# Tuning a minibinder against ribosomal protein L7Ae

The target is the archaeal 50S ribosomal protein L7Ae.

Target sequence: MSAAHVRFETPADLNDQTYEMIKLVRESGRIKKGSNEVTKSAERGQAKMVIMAEDVNPPELLAHIPLICEEKGIPYAYVTSQQYLAAESGLPDGSRTASIAIIEVGSSANEAFAEIVANVEKLKA

Starting binder sequence: SEDEEDAAIVAGMSSGERRILRRILKIIYFILAVILKVVLELLAKYRAKLKKASGSEKKIIKIILRILKKARKAILDLFDKQDKLEQFLDNNQ

Predicted structure:
């Protein structure tokens, strides 16, 4: 049984690729962190992709985000852990974040980003 | 301004009071997120109904959509206010 904010199952290899793509975005792109920032950037059409942690409790904290993303045509993806999501996006040791928004992909992440978008679109179909 | 008053109030708080305020803001965010999901679901529902509607039914659905759009904006404005309060709290750690 998936959590209410999780709309599709993510294979383990796609999960790992998503973490790696986030590292690359961090090098040359721009990320906004936290559910409120993600909600705002998705609503304003600024987000290129939204990534949410599956282990958010309660899931109602993020359940509105996929709806905004679907309405705005924004790709969204899932990773397993708030702690790993925080670490990969550059937050201090021990931090947790429920979600991030990629605002600018950056030159080092372009290929990885395109691959993740394509794979999550297949999972939604 | 209201933002200047809020910043002054937060600056005068103890660290214990600021921790309590952070917890309350998290509860408020949870409530607003739940309401926003419902508003978004209703917007999708009534947009689909509008496509099939005619005559006076269409006019009624447009009124419902206008109210829902205002509710969506109000919730997002409250998220902006929460962000400002979180910034004031962060500035006073």
């Amino acid at each position: 049984m998936s959590a209410a904010h999780v709309r599709f199952e993510t294979p383990a290899d796609l999960n790992d690729q998503t973490y790696e793509m986030i590292k690359l975005v961090r090098e040359s792109g721009r990320i906004k962190k936290g559910s409120n920032e993600v909600t705002k950037s998705a609503e304003r059409g600024q987000a290129k992709m939204v990534i949410m942690a599956e282990d958010v409790n309660p899931p109602e904290l993020l359940a509105h985000i996929p709806l905004i993303c679907e309405e705005k045509g924004i790709p969204y993806a899932y990773v397993t852990s708030q702690q790993y999501l925080a670490a990969e996006s550059g937050l201090p040791d021990g931090s947790r974040t429920a979600s991030i928004a990629i605002i600018e992909v950056g030159s080092s992440a372009n290929e990885a980003f395109a691959e993740i978008v394509a794979n999550v679109e297949k999972l939604k179909a | 301004s209201e933002d200047e008053e809020d910043a002054a109030i937060v600056a005068g708080m103890s660290s214990g009071e600021r921790r309590i305020l952070r917890r309350i803001l998290k509860i408020i965010y949870f409530i607003l997120a739940v309401i926003l999901k419902v508003v978004l679901e209703l917007l999708a529902k009534y947009r689909a109904k509008l496509k099939k509607a005619s005559g006076s039914e269409k006019k009624i659905i447009k009124i419902i959509l206008r109210i829902l759009k205002k509710a969506r904006k109000a919730i997002l404005d409250l998220f902006d206010k929460q962000d400002k309060l979180e910034q004031f709290l962060d500035n006073n750690q």

Every structure and binding outcome here is predicted by computer rather than measured.

## Around the target's Glu43 and Glu71

The first candidate carries Leu40Tyr, in the binder's second helix, where the leucine rests against the target's His64, Leu67 and Ile68. The change is predicted to hurt binding, so the starting design remains the current lead. Tyrosine keeps Leu67 and Ile68, reaches the target's Glu71 and hydrogen-bonds to its Glu43, but gives up His64. This largely hydrophobic patch may suit a compact, nonpolar side chain better.

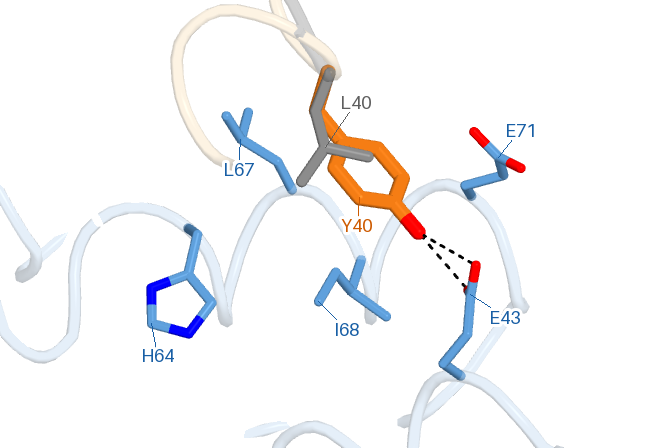
Leu40Tyr, with the old side chain in gray, the new one in orange and the target's Glu43, His64, Leu67, Ile68 and Glu71 in blue. In every panel, a dashed line is a polar contact in that particular model; a bond that most other predictions lack is treated as absent in the text.

Arg72Glu reverses a charge in the binder's third helix. The arginine forms salt bridges with the target's Glu43 and Glu71, although it also lies near the target's Lys72. According to the prediction, this variant binds far worse than the current lead. No reliable bound structure emerges, probably because attraction to those glutamates turns into repulsion.

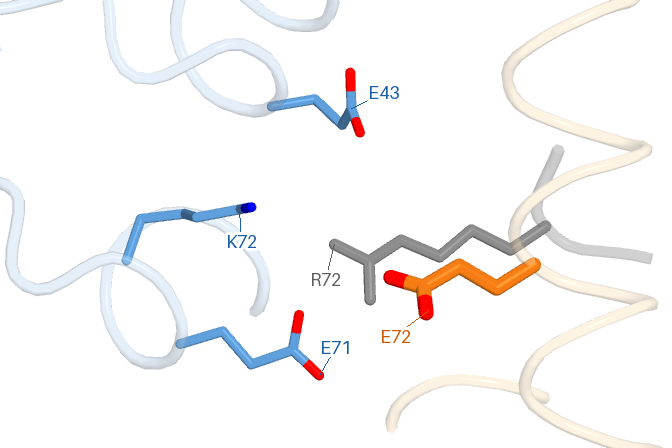
Arg72Glu beside the target's Glu43, Glu71 and Lys72.

Next, Leu40Met is paired with Arg47Ala. The binder's Leu40 covers the target's His64, Leu67 and Ile68, while Arg47, along the same helix, forms a salt bridge with the target's Glu71. With both mutations, the modelled complex seems much more loosely bound, and its geometry is uncertain. Losing the salt bridge is a plausible cause, but the methionine could also contribute.

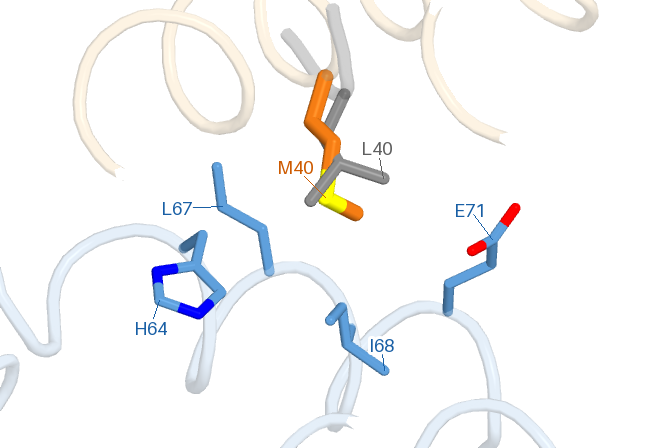
Leu40Met with the target's His64, Leu67, Ile68 and Glu71.

## Around the target's His64 and Asn36

Ala33Gln and Lys37Tyr both fall in the binder's second helix. Ala33 only grazes the target's Glu60, Leu61 and His64, while Lys37 lies along its Ala63, His64 and Leu67. In the model, the pair renders the binder far less sticky toward the target. There is no trustworthy arrangement to inspect, though either bulkier side chain might crowd the interface.

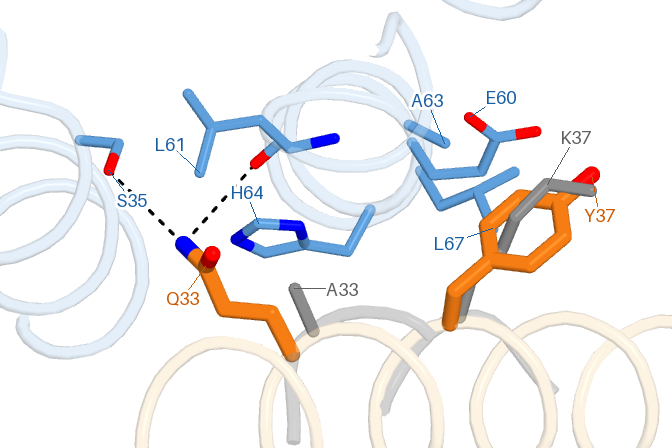
Ala33Gln and Lys37Tyr near the target's Glu60, Leu61, Ala63, His64 and Leu67.

Gln82Asn shortens a side chain in the binder's third helix that has no consistent contact with the target. If you make this mutation, predicted binding goes up, and the candidate becomes the current lead. The asparagine merely brushes the target's Asn36. Elsewhere, the binder's Tyr29 gains a hydrogen bond to the target's His64, Ala33 settles against that histidine, and Gln87 hydrogen-bonds to the target's Glu37, while the binder's Asp83 loses its hydrogen bond to Asn36. The benefit may come indirectly, from a small shift in how the helices sit.

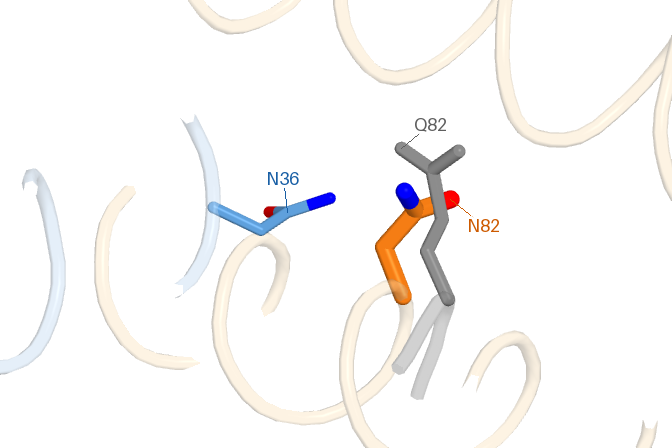
Gln82Asn next to the target's Asn36.

Phe30Tyr adds a hydroxyl to a ring in the binder's second helix that leans on the target's Pro58, Glu60 and Leu61. With it in place, computed binding is about the same as for the current lead, so Phe30 stays. Tyrosine touches the same residues, suggesting that the ring does the work. The hydrogen bond from the binder's Tyr29 to the target's His64 disappears at no evident cost.

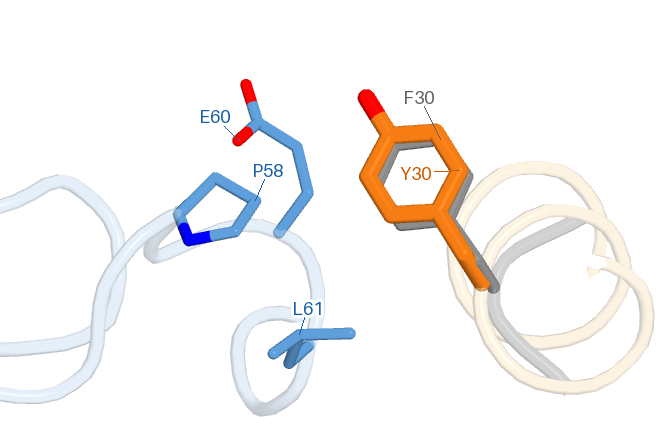
Phe30Tyr with the target's Pro58, Glu60 and Leu61.

Glu86Gln removes a charge from the binder's third helix, at a position that just skims the target's Asn36. The change is neutral for predicted binding and is not kept. Glutamine makes the same faint contact, so charge here probably matters little. The binder's Tyr29 again loses its bond to the target's His64.

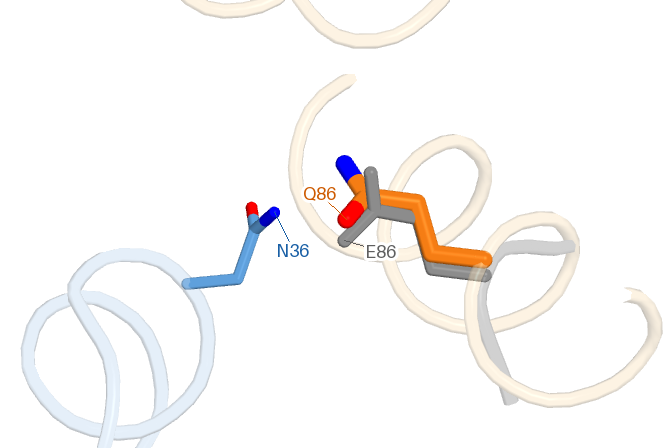
Glu86Gln near the target's Asn36.

Another candidate combines Tyr29Ser with Lys37Ile in the second helix. The binder's Tyr29 nestles against the target's Ser35, Asn36 and Leu61, and hydrogen-bonds to the Leu61 backbone and to His64. Lys37 runs along the target's Ala63, His64 and Leu67. According to the prediction, this variant binds far worse than the current lead, with no dependable placement on the target. Removing the ring probably leaves a hollow, although the isoleucine's effect cannot be separated out.

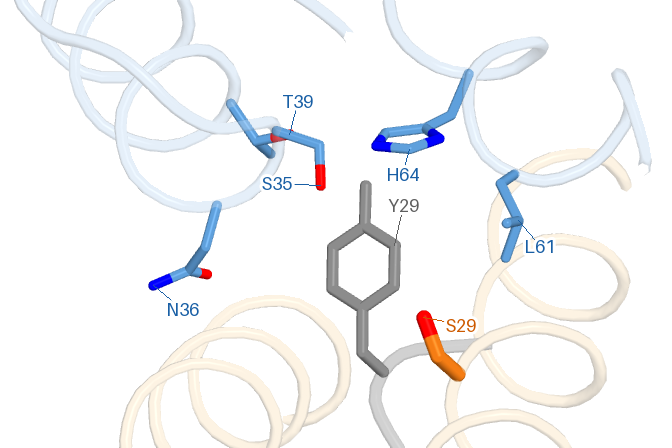
Tyr29Ser among the target's Ser35, Asn36, Thr39, Leu61 and His64.

Ala33His puts a ring where the binder's methyl group meets the target's His64. With this mutation, the computed complex seems far more loosely bound, and no convincing structure results. Both candidates that enlarge position 33 fare badly, which suggests that the helix passes too close to the target to leave room for a long side chain.

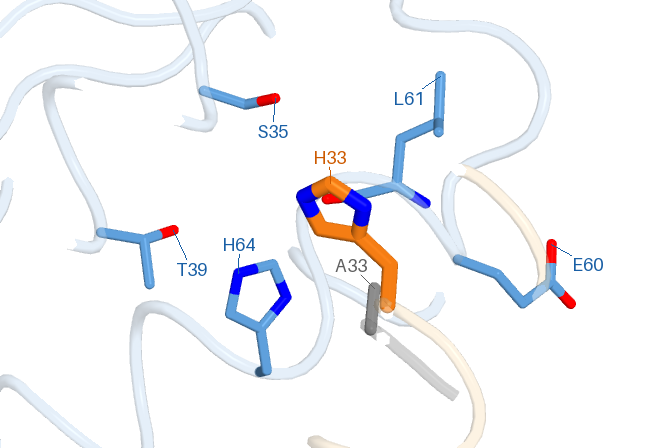
Ala33His with the target's Ser35, Thr39, Glu60, Leu61 and His64.

Tyr29Phe and Asp83His come together. The binder's Tyr29 touches the target's Ser35, Asn36 and Leu61, with hydrogen bonds to Leu61 and His64. Asp83, in the third helix, touches the target's Asn36 and forms a salt bridge with its Lys40, but sits near its negatively charged Glu37. The pair is predicted to render the binder stickier, and both mutations join the current lead.

Phe29 keeps the packing and extends it to His64, without the hydrogen bonds. His83 lies against Asn36 and Glu37 and hydrogen-bonds to the latter, as the binder's Gln87 lets go of it. Relief of charge repulsion may help, as may no longer burying a hydroxyl, but neither mutation is tested alone.

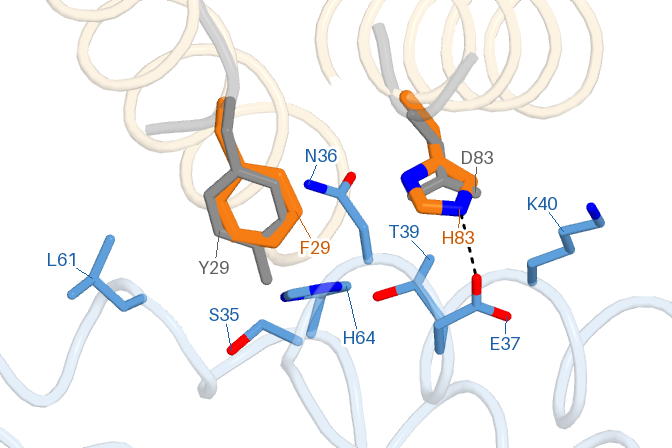
Tyr29Phe and Asp83His with the target's Ser35, Asn36, Glu37, Lys40, Leu61 and His64.

## Along the binder's third helix

Leu76Met alters a binder residue that rests on the target's Glu43. If you make this swap, modelled binding goes up, and it is carried forward. Methionine keeps Glu43 and also reaches the target's Thr39, perhaps because its longer, flexible chain follows the surface more closely.

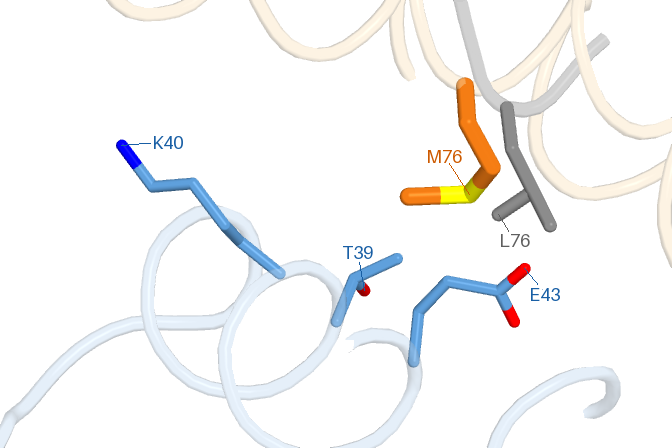
Leu76Met beside the target's Thr39, Lys40 and Glu43.

Phe88Asp trades a ring for an acid at a binder position with no lasting target contact. With it in place, expected binding is about the same as for the current lead, which keeps Phe88. The aspartate also stays clear of the target, which probably explains why so different a side chain changes so little.

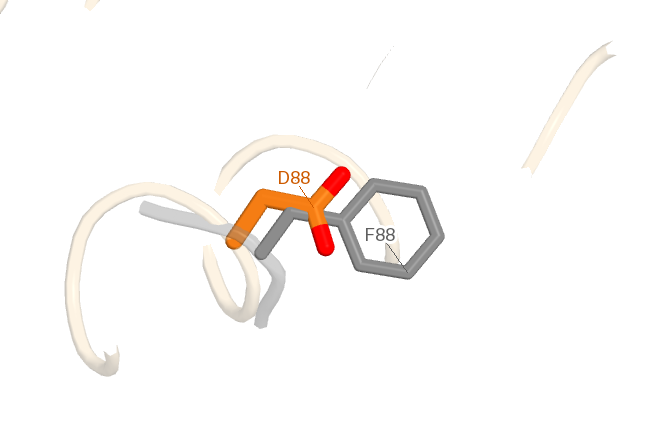
Phe88Asp, with no target residue close enough to be drawn.

Phe79Tyr adds a hydroxyl to the binder ring that sits on the target's Thr39. The change hurts predicted binding and is dropped. Tyrosine touches and hydrogen-bonds to the target's Asn36 and Thr39, while the binder's Ala33 loses contact with the target's His64. The new bonds may not repay the cost of stripping water from the hydroxyl and disturbing nearby packing.

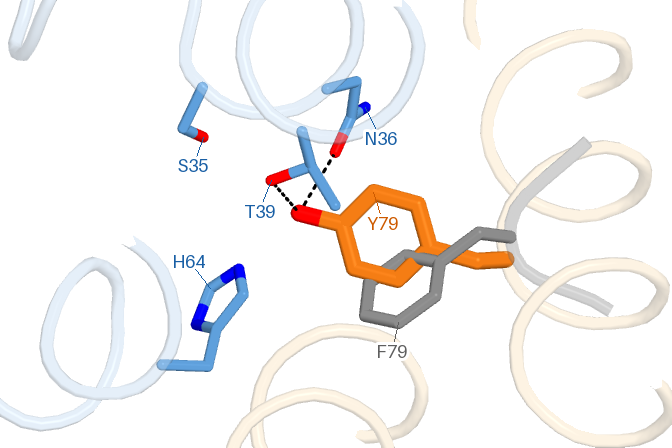
Phe79Tyr with the target's Ser35, Asn36, Thr39 and His64.

## Along the target's helix from Ala63 to Lys72

Leu36Ala is combined with Ala71Pro. The binder's Leu36, in the second helix, touches the target's His64, whereas Ala71, in the third, has no regular partner on the target. According to the prediction, this variant binds better than the current lead, and it takes over.

Ala36 still touches His64, and Pro71 makes no steady contact. The binder's Ala33, Glu41 and Met76 gain the target's Leu61, Leu67 and Ile68, respectively, while Lys37 leaves the target's His64 and Met76 leaves its Thr39. A smaller side chain or a proline-induced bend could let the helices reseat, but the credit cannot be divided.

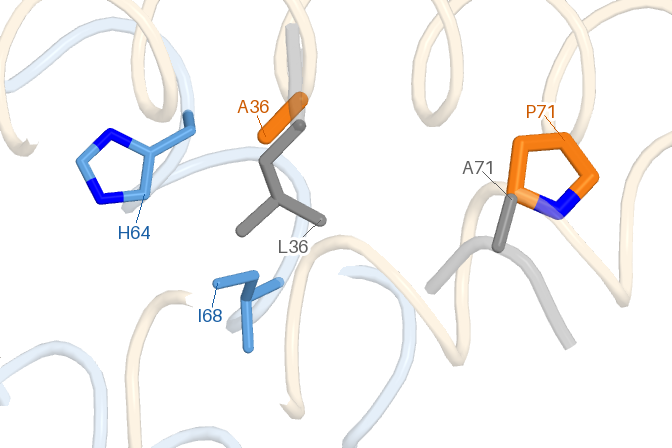
Leu36Ala and Ala71Pro with the target's His64 and Ile68.

Ala36Leu restores the leucine facing the target's His64, and Arg72Lys accompanies it, replacing the binder arginine that bridges the target's Glu43 and Glu71. With these mutations, the predicted complex seems more loosely bound, so neither is kept. Lysine retains the salt bridges and leucine still meets His64, but the binder's Met76, Phe79 and His83 lose the target's Ile68, His64 and Lys40, respectively. Leucine's bulk or lysine's different reach might be shifting the third helix.

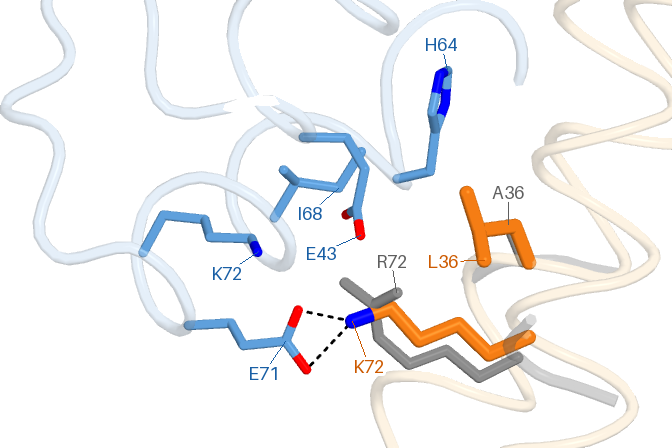
Ala36Leu and Arg72Lys near the target's Glu43, His64, Ile68, Glu71 and Lys72.

Arg72Gln puts a neutral amide in place of the binder arginine paired with the target's Glu43 and Glu71. In the calculation, it renders the binder less sticky, and arginine stays. Glutamine hydrogen-bonds to Glu71 but cannot form salt bridges. Attraction to the glutamates apparently outweighs any repulsion from the target's Lys72, consistent with the larger predicted loss for glutamate here.

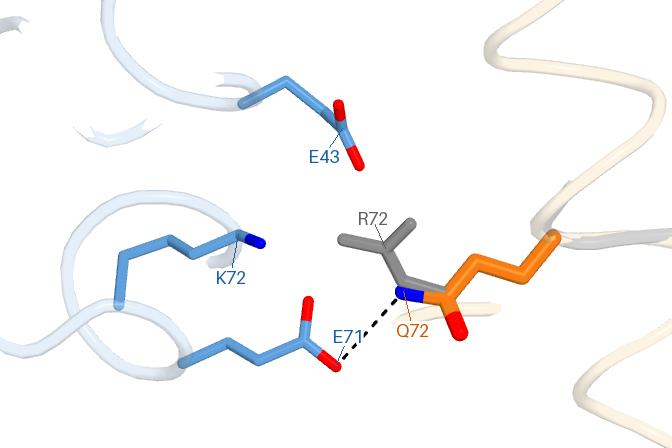
Arg72Gln beside the target's Glu43, Glu71 and Lys72.

Lys37Arg preserves the charge of a binder residue that now lies against the target's Ala63 and Leu67. If you make this mutation, predicted binding stays put, and the current lead is unchanged. Arginine keeps only Ala63, and the binder's Ala33 slips off the target's Leu61. The contacts do not explain why these losses go unpenalized.

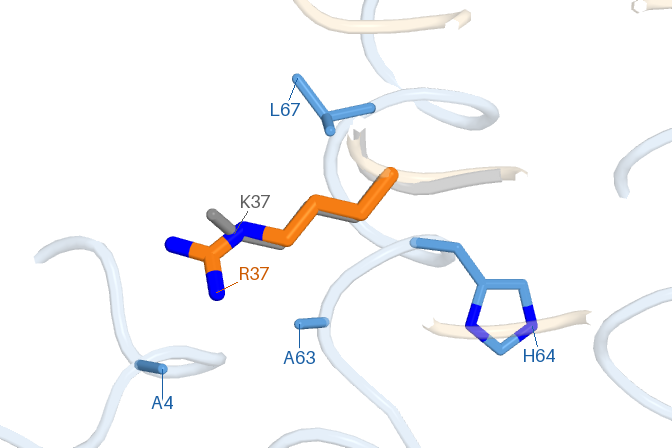
Lys37Arg with the target's Ala4, Ala63, His64 and Leu67.

## The whole interface

The best design carries Tyr29Phe, Leu36Ala, Ala71Pro, Leu76Met, Gln82Asn and Asp83His. It is predicted to bind far better than the start, with a confidently modelled interface.

Final binder sequence: SEDEEDAAIVAGMSSGERRILRRILKIIFFILAVIAKVVLELLAKYRAKLKKASGSEKKIIKIILRILKKPRKAIMDLFDKNHKLEQFLDNNQ

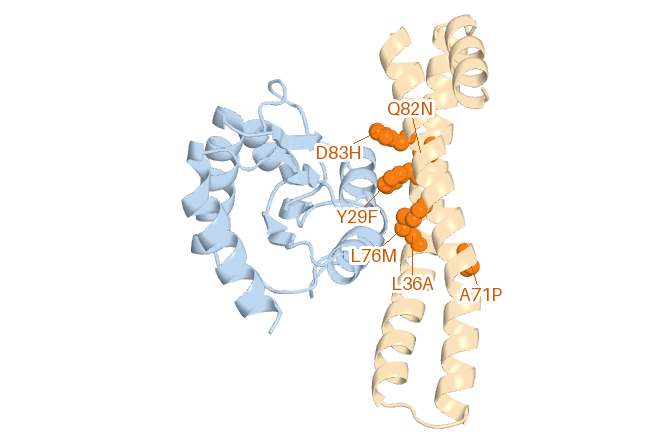
The final complex, with the target in pale blue, the binder in pale orange and the side chains that differ from the start as orange spheres.

The predictions favor a close-fitting, nonpolar center over the target's Thr39, Leu61, His64, Leu67 and Ile68. On the binder, that means phenylalanine at 29 and 79, leucine at 40, methionine at 76 and a small alanine at 33. Position 30 accepts phenylalanine or tyrosine, and 37 accepts lysine or arginine. Asn82 and the combination of Ala36 with Pro71 appear to help indirectly, by adjusting the fit.

Around that center, the predictions favor complementary polar groups: binder arginines at 72 and probably 47 for the target's acidic patch at Glu43 and Glu71, and histidine at 83, tested only alongside Phe29, for the target's Glu37. The binder's Asp80 also pairs with the target's Arg44, though it is never varied. The models argue against removing or reversing the charge at 72, against tyrosine at 40 or 79 despite the new hydrogen bonds, against bulk at 33 and, more tentatively, against losing the ring at 29.